Engineer: A lysine marks this site, lying on a helix beside a strand and offering both a long hydrocarbon stem and a charged tip. The target is cyclic pyranopterin monophosphate synthase from Acidobacteriota, and the binder is a 64-residue minibinder.

The target sequence is: MSNSPKQDEPGKVRMSDISDKPVSSRTAVASAKVFLNTETLDALRKGNVSKGDVLTIAKIAGVMATKRTPDLIPLCHPIKISKVDLRLEICDYGIYLESEVKANEKTGVEMEALTAVTIAALTIYDMCKPLQKDIEIGEIRLELKTGGKSGDFYR

The starting binder sequence is: GRDWRRFSPRNRRALERFEEFLRRVRRGDGESINVQELYEILRPVEDAEVFEAFAELLREEFRR

The predicted pose of the binder on its target:
């Protein structure tokens, strides 16, 4: 509009225009938790869960999810990721998940990192549900995000 | 072998690399998988049908 350029209204959903943004080194780390009872944790530690591969399959699923993030989160830009790490650790409360994603890109990689831990957590849920009906996934968090012009985030 | 003739040569290579990756993961008693290698196998793939084939390989390798 020549008289009054339109500004984005609060709450209006829009895909960001990044055509003029510089390429920079971007990193994001995300985390999540899967809460498991003692019986389920004992089965995981002893390898008594079918095939004994819950953590392996969850890692594979999470990495596959980073590749498919723009298909799952429709307003995310497609990104060429240069590094993916996904760590799963059995703890007293259940399983701690942490992803690290890096790219040289015009936008951040926080959605890829978050998607990785979320899908890995859902995979753990799916594989452990024969043992426990009340599994809870929680504390899905961005831990850090660096390399953007608006500044870094550290939790 | 599987009949992957419907896929392009590029996509067949990704499927072969993924199958070999899964077999190495199953043979190795080491807990750690090479996450970066896995991502490099996936990186050139954009076709949803290839991701369905990946899922089939997972289901067969880790049959319940």
């Amino acid at each position: 509009m020549s008289n009054s350029p339109k500004q984005d209204e609060p709450g209006k959903v829009r895909m960001s225009d990044i055509s003029d943004k510089p390429v920079s080194s971007r990193t994001a780390v995300a985390s999540a938790k899967v809460f498991l009872n003692t019986e389920t944790l004992d089965a995981l530690r002893k390898g008594n869960v079918s095939k004994g591969d819950v953590l392996t399959i969850a890692k594979i699923a999470g990495v596959m999810a980073t590749k498919r993030t723009p298909d799952l989160i429709p307003l995310c830009h497609p990104i060429k990721i240069s590094k993916v790490d996904l760590r799963l650790e059995i703890c007293d409360y259940g399983i701690y998940l942490e992803s690290e994603v890096k790219a040289n890109e015009k936008t951040g990689v926080e959605m890829e990192a978050l998607t990785a831990v979320t899908i890995a957590a859902l995979t753990i849920y799916d594989m452990c549900k024969p043992l426990q009906k009340d599994i809870e996934i929680g504390e899905i968090r961005l831990e850090l995000k660096t390399g953007g012009k608006s500044g870094d985030f550290y939790r | 072998g599987r009949d992957w003739r419907r896929f392009s040569p590029r996509n067949r290579r990704a499927l072969e690399r993924f199958e070999e990756f899964l077999r190495r993961v199953r043979r190795g008693d080491g807990e750690s998988i090479n996450v970066q290698e896995l991502y490099e196998i996936l990186r050139p793939v954009e076709d949803a049908e290839v991701f369905e084939a990946f899922a089939e390989l997972l289901r067969e390798e880790f049959r319940r």

How do they meet?

Analyst: All structures and binding effects here are inferred by computation, not measured. The binder's second helix lies against target Ile60, Val63, Met64 and that lysine, Lys67, and reaches the strand from Ser82 to Asp85. Its first and third helices also touch the target helix. Each design is compared with the parent sequence, meaning the best so far.

Engineer: Take V35A with L38K, both in the second helix. Binder Val35 rests on target Val63, Val84 and Asp85, and Leu38 on target Ile60 and Val63. What happens?

Analyst: The modelled interface deteriorates sharply, and both mutations are dropped. The binder can no longer be placed reliably. Alanine removes nonpolar bulk and lysine brings a charge to a hydrophobic patch, so either could be responsible.

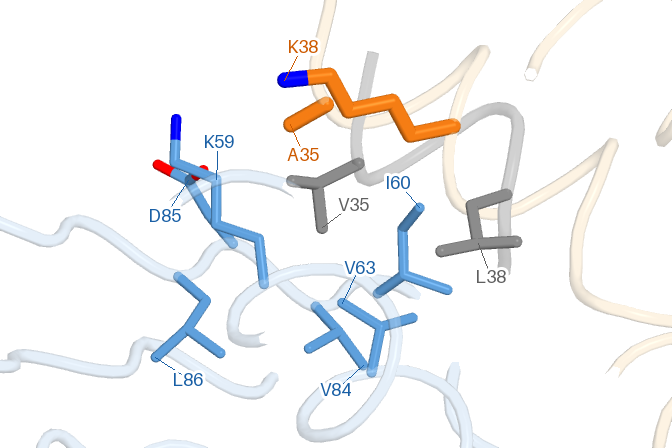
V35A and L38K near target Lys59, Ile60, Val63, Val84, Asp85 and Leu86, with old side chains gray, new ones orange and target residues blue. Here and below, any dashes link polar atoms that lie close in one sampled model; the discussion ignores those that don't recur across predictions.

Engineer: What about R10E with F54L? Binder Arg10, in the first helix, has no lasting target contact, while Phe54, in the third, grazes target Met64.

Analyst: The modelled interface improves, and this design becomes the parent sequence. Glu10 still makes no lasting contact, and Leu54 still only grazes Met64. The contacts don't explain the gain, and neither mutation can be credited alone.

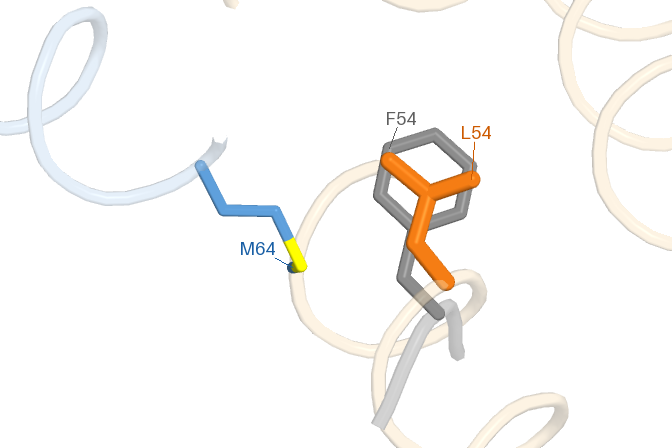
F54L beside target Met64.

Engineer: Next is Y39L, in the second helix. Binder Tyr39 lies against target Val63, Lys67, Ile81 and Val84, and hydrogen-bonds to the Ile81 backbone.

Analyst: Here the modelled interface deteriorates, so tyrosine stays. Leu39 touches only target Lys83 and Val84, and binder Val35 loses target Asp85. The tyrosine ring probably bridges the target's helix and strand, with its hydroxyl as a tether. Leucine is shorter and has no hydroxyl.

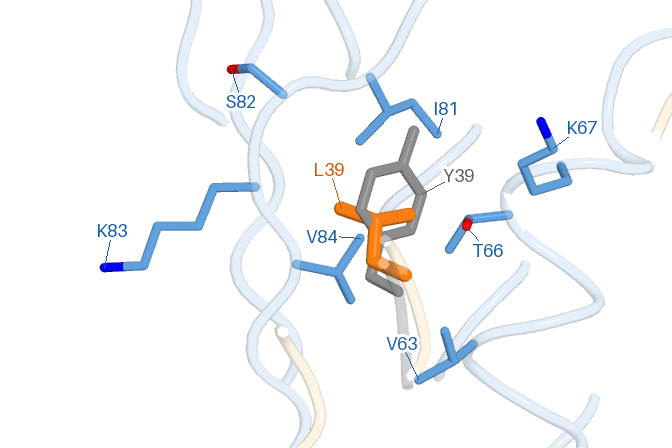
Y39L among target Val63, Lys67, Ile81, Lys83 and Val84.

Engineer: How does F51Y fare? Binder Phe51, in the third helix, leans on target Lys67 and Arg68.

Analyst: It makes the modelled interface deteriorate and is not kept. Tyr51 touches target Met64 and Arg68, but not Lys67. The only chemical addition is a hydroxyl, which may be awkward to accommodate where the ring meets these long side chains.

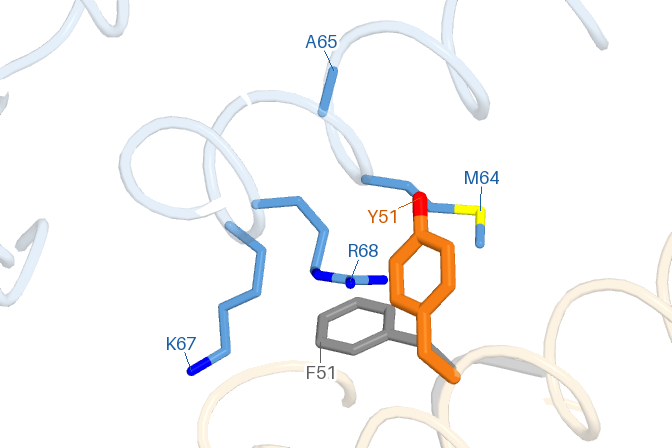
F51Y beside target Met64, Lys67 and Arg68.

Engineer: And V35L? In the parent sequence, binder Val35 sits against target Val84 and Asp85.

Analyst: The modelled interface holds about level, and valine remains. Leu35 contacts target Lys59, Val63 and Leu86 instead, apparently trading one patch of packing for another of similar worth.

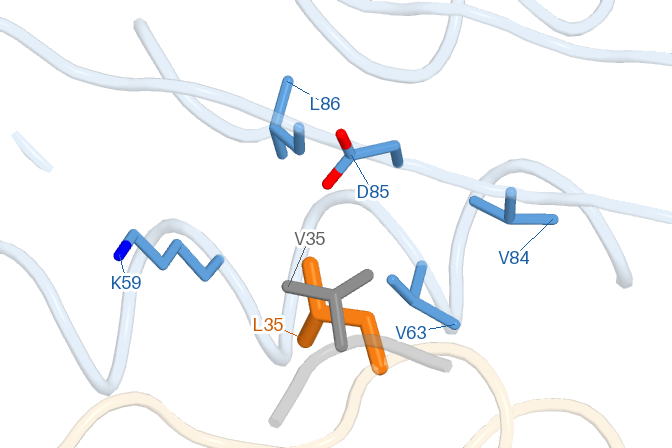
V35L with target Lys59, Val63, Val84, Asp85 and Leu86.

Engineer: Consider R43Q with F51Y. Binder Arg43, in the second helix, makes a backbone hydrogen bond with target Lys67 and also bonds to the backbone of target Ile81 and Ser82. Binder Phe51 meets Lys67 and Arg68.

Analyst: With this pair the modelled interface deteriorates, and the parent sequence stands. Gln43 keeps only the Lys67 bond, perhaps because it is shorter than arginine. Tyr51 retains both Lys67 and Arg68 this time, so losing Lys67 is not a consistent effect of tyrosine. Since F51Y is unfavorable alone, the cost of R43Q is unclear.

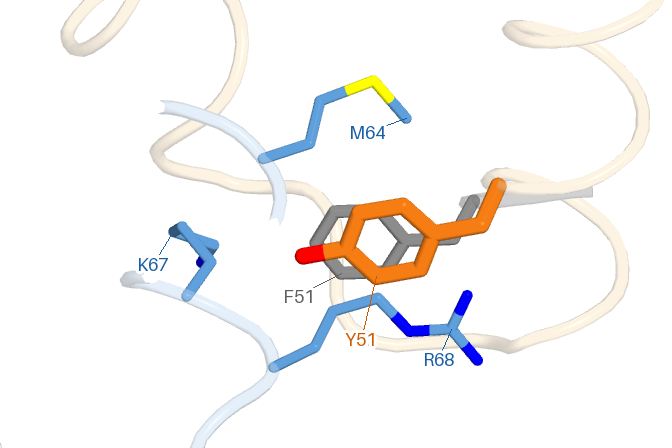
F51Y with target Met64, Lys67 and Arg68.

Engineer: What does I33L do? Binder Ile33, in the loop before the second helix, touches target Lys59.

Analyst: It leaves the modelled interface about as good as before and is not adopted. Leu33 reaches target Thr56 and Ile60 as well as Lys59, a reminder that wider contact need not strengthen predicted binding.

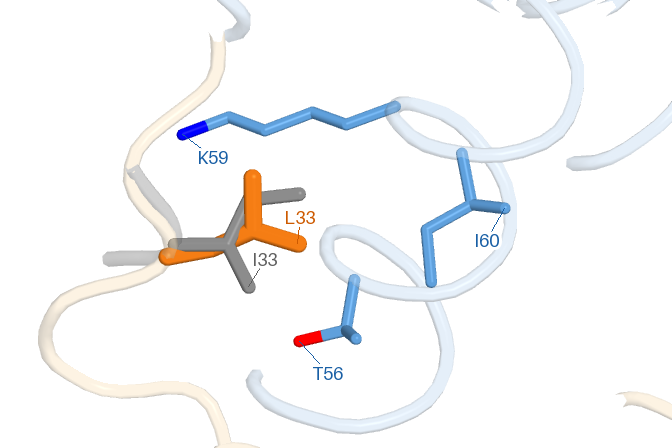
I33L near target Thr56, Lys59 and Ile60.

Engineer: Now G30S with Y39R. Binder Gly30 is a loop residue without a stable target contact. Tyr39 has its ring against target Val63, Lys67, Ile81 and Val84, plus its bond to Ile81.

Analyst: The modelled interface deteriorates greatly, and neither is retained. Ser30 finds no stable partner. Arg39 bonds to the backbone of target Ile81 and Ser82 and lies along Ser82, Lys83 and Val84, leaving the target helix. Binder Arg43 loses its Ile81 bond, and Val35 loses target Asp85. Hydrogen bonds may be no substitute for the ring's packing, though replacing a flexible glycine could also contribute.

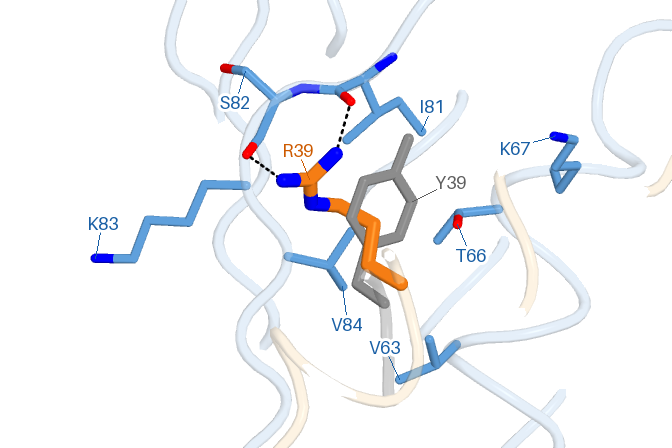
Y39R among target Val63, Lys67, Ile81, Ser82, Lys83 and Val84.

Engineer: What about R26S? Binder Arg26, in the loop after the first helix, forms a salt bridge with target Asp53 in the starting design, but has no persistent contact in the parent sequence.

Analyst: The modelled interface improves greatly, and R26S joins R10E and F54L in the parent sequence. Ser26 has no persistent contact either, and the gains appear elsewhere. Binder Gly30 makes a backbone hydrogen bond with target Lys59, binder Glu31 forms a salt bridge with target Lys51, and binder Phe62 reaches target Thr56. A small side chain plausibly lets the loop settle against the target.

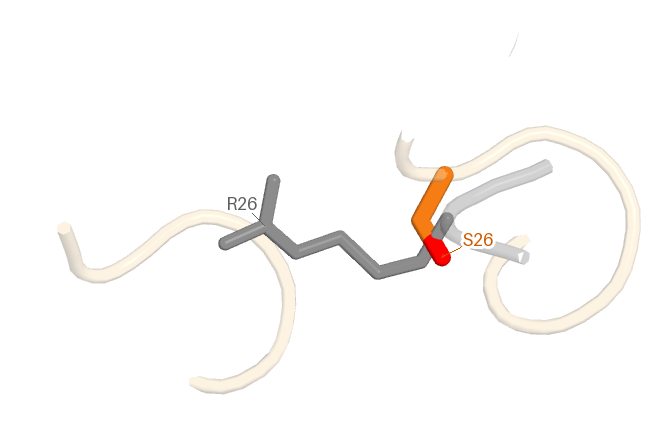
R26S, with no target residue near enough to be drawn.

Engineer: How does Y39L behave on this parent sequence? Binder Tyr39 still contacts target Val63, Lys67, Ile81 and Val84, and bonds to Ile81.

Analyst: Again the modelled interface deteriorates, and the mutation is set aside. Leu39 touches target Ile81, Lys83 and Val84. Binder Phe21 gains target Ile60, and binder Val35 swaps Asp85 for Val63, but these shifts seem not to repay the lost ring and hydrogen bond.

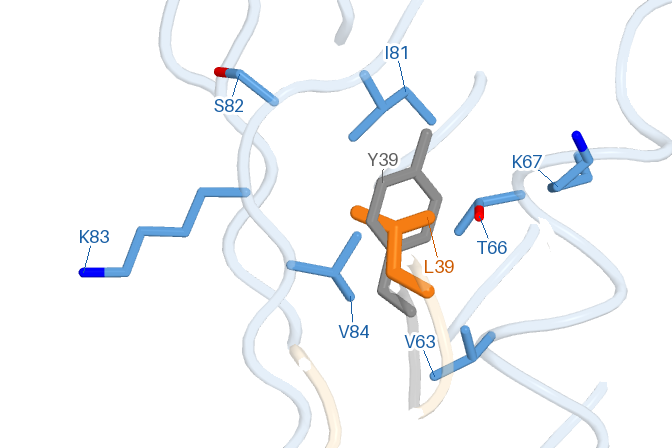
Y39L with target Val63, Lys67, Ile81, Lys83 and Val84.

Engineer: And L22K? Binder Leu22, in the first helix, only brushes target Ile60.

Analyst: The modelled interface deteriorates severely, so leucine stays. Lys22 has no settled target contact. The salt bridges from binder Glu31 to target Lys51 and from binder Arg64 to target Asp53 disappear, although binder Glu46 gains one with target Lys67. Leu22 may support the binder's own packing near the interface, where a charge would be disruptive.

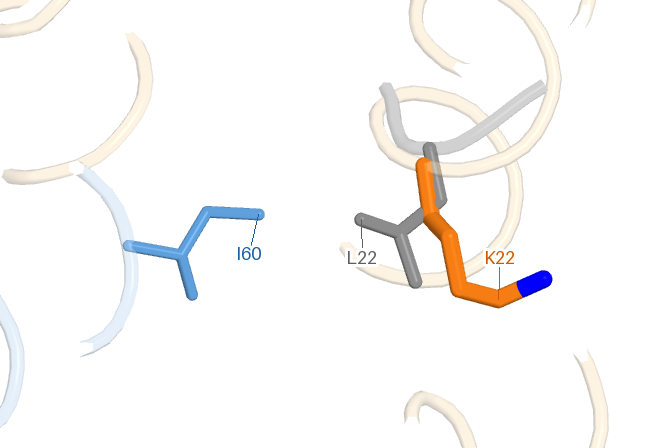
L22K beside target Ile60.

Engineer: Suppose Y39L comes with F51Y. Binder Tyr39 spans target Val63, Lys67, Ile81 and Val84, while Phe51 now rests on target Met64, Lys67 and Arg68.

Analyst: Together they make the modelled interface deteriorate sharply, and both are discarded. Leu39 touches target Lys67, Ile81, Lys83 and Val84 but lacks Val63 and the hydrogen bond. Tyr51 keeps only Met64 and Arg68. Each mutation is unfavorable alone, so their costs probably accumulate.

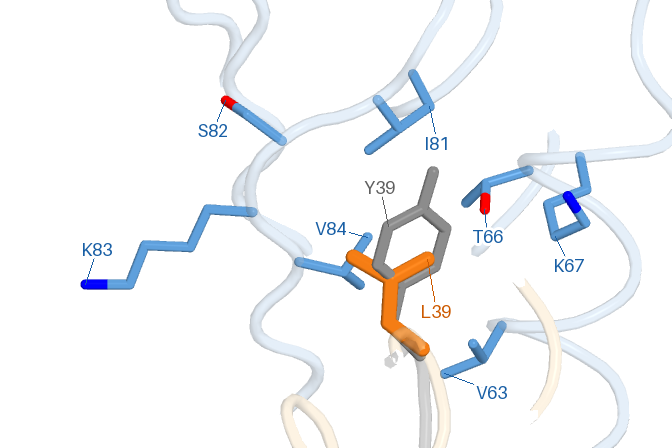
Y39L near target Val63, Lys67, Ile81, Lys83 and Val84.

Engineer: What follows from I33V? Binder Ile33 now touches target Thr56 and Lys59.

Analyst: The modelled interface is essentially unchanged, and the parent sequence stays. Val33 keeps both contacts, and binder Val35 also reaches Lys59. Isoleucine's extra carbon seems dispensable here.

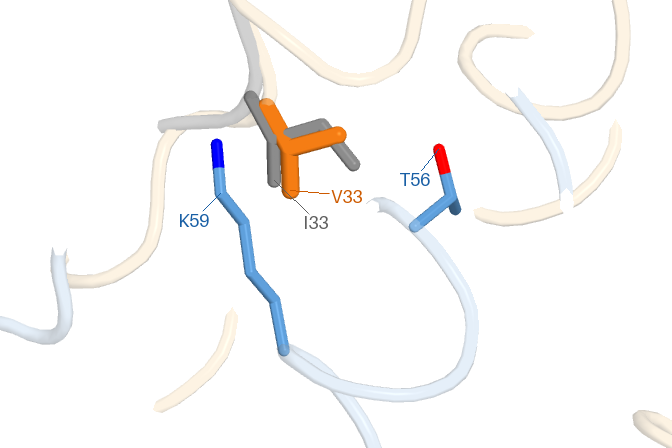
I33V beside target Thr56 and Lys59.

Engineer: Take I33L with Y39L. Binder Ile33 meets target Thr56 and Lys59, and Tyr39 meets target Val63, Lys67, Ile81 and Val84.

Analyst: There is a large deterioration in the modelled interface, and neither carries forward. Leu33 adds target Ile60, while Leu39 holds only target Lys83 and Val84. The binder's loop loses its Gly30 bond to Lys59 and its Glu31 bridge to Lys51. Although I33L is neutral on the earlier parent sequence, it may disturb these newer contacts when tyrosine is also missing.

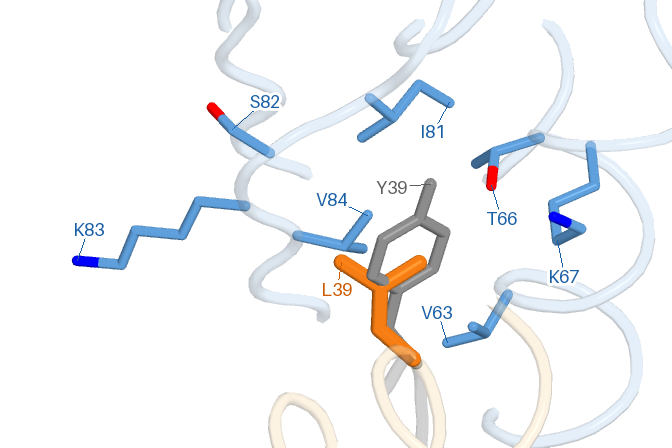
Y39L alongside target Val63, Lys67, Ile81, Lys83 and Val84.

Engineer: What about L22Y, where binder Leu22 lightly touches target Ile60?

Analyst: The modelled interface comes out about even, so the mutation is not taken up. Tyr22 lies against target Thr56, Ile57 and Ile60, and binder Glu31 gains a backbone bond with target Lys59. However, binder Val25 and Phe62 lose Thr56, and binder Leu42 loses Met64. Set beside L22K, this suggests the position tolerates bulk better than positive charge.

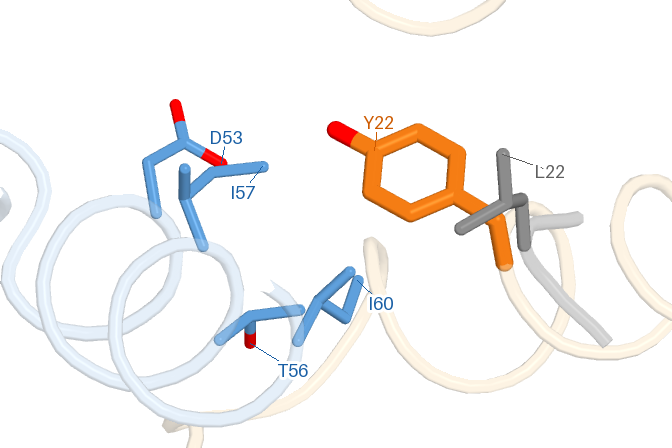
L22Y with target Asp53, Thr56, Ile57 and Ile60.

Engineer: How about Y39L with R43Q? Binder Tyr39 and Arg43 both bond to the target's Ile81 backbone. Tyr39 also contacts target Val63, Lys67 and Val84, and Arg43 has its backbone bond with Lys67.

Analyst: The modelled interface deteriorates, leaving the parent sequence in place. Gln43 preserves both bonds, while Leu39 touches target Ile81, Lys83 and Val84 without a hydrogen bond. The result resembles Y39L alone, so losing tyrosine is probably enough to explain it.

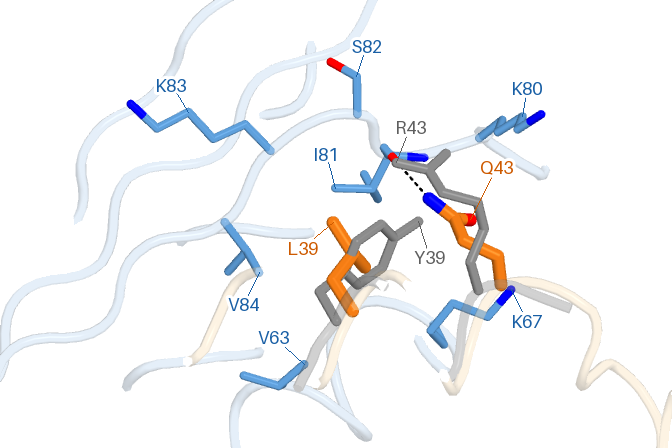
Y39L and R43Q near target Val63, Lys67, Lys80, Ile81, Ser82, Lys83 and Val84.

Engineer: And Y39L with E49A? Binder Tyr39 has the same target partners, Val63, Lys67, Ile81 and Val84, while binder Glu49, in the third helix, has no regular partner.

Analyst: Once more the modelled interface deteriorates, and the pair is dropped. Ala49 makes no regular contact, and Leu39 settles on target Ile81, Lys83 and Val84. Removing the charge apparently does little to offset the missing tyrosine.

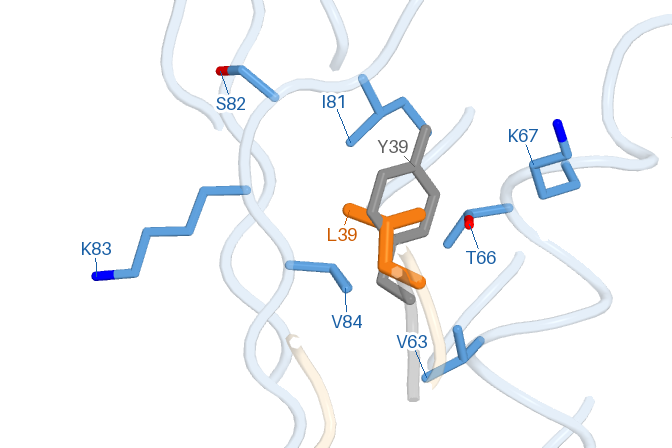
Y39L amid target Val63, Lys67, Ile81, Lys83 and Val84.

Engineer: Which design is best overall?

Analyst: The one carrying R10E, R26S and F54L. Its modelled interface is greatly improved over the start and is predicted with confidence.

Its sequence is: GRDWRRFSPENRRALERFEEFLRRVSRGDGESINVQELYEILRPVEDAEVFEALAELLREEFRR

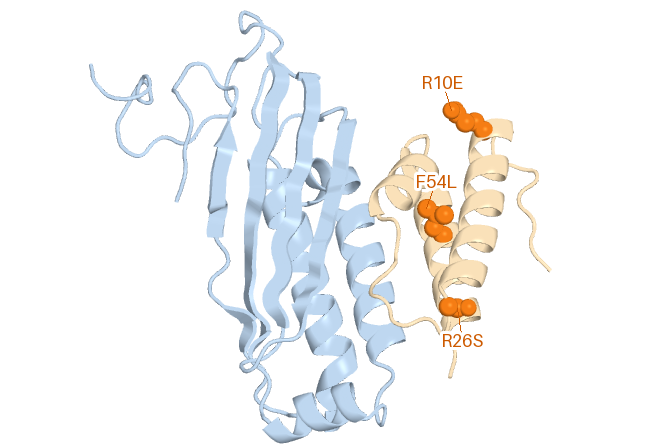
The whole final complex, with the target pale blue, the binder pale orange and side chains that differ from the start as orange spheres.

Engineer: What does this target want from a binder?

Analyst: The predictions favor tyrosine at binder position 39, bridging target Val63 and Lys67 to Ile81 and Val84 and bonding to the Ile81 backbone. They favor phenylalanine over tyrosine at 51, against target Met64, Lys67 and Arg68. Nonpolar binder residues cover the neighboring surface, with valine or leucine at 35 and Leu38 on target Ile60 and Val63. Binder Phe18, Leu42, Leu58 and Phe62 add packing and Gln36 bonds to the target strand's backbone, though none of these is varied. Binder Arg43 bonds to target Lys67 and Ile81, with no clear evidence that it must be arginine.

At the edge, the predictions favor serine over arginine at binder position 26, with the loop reaching target Lys51 and Lys59. As single mutations, leucine or valine is tolerated at 33 and tyrosine at 22. They disfavor lysine at 22, alanine at 35 combined with lysine at 38, and every design here that gives up Tyr39.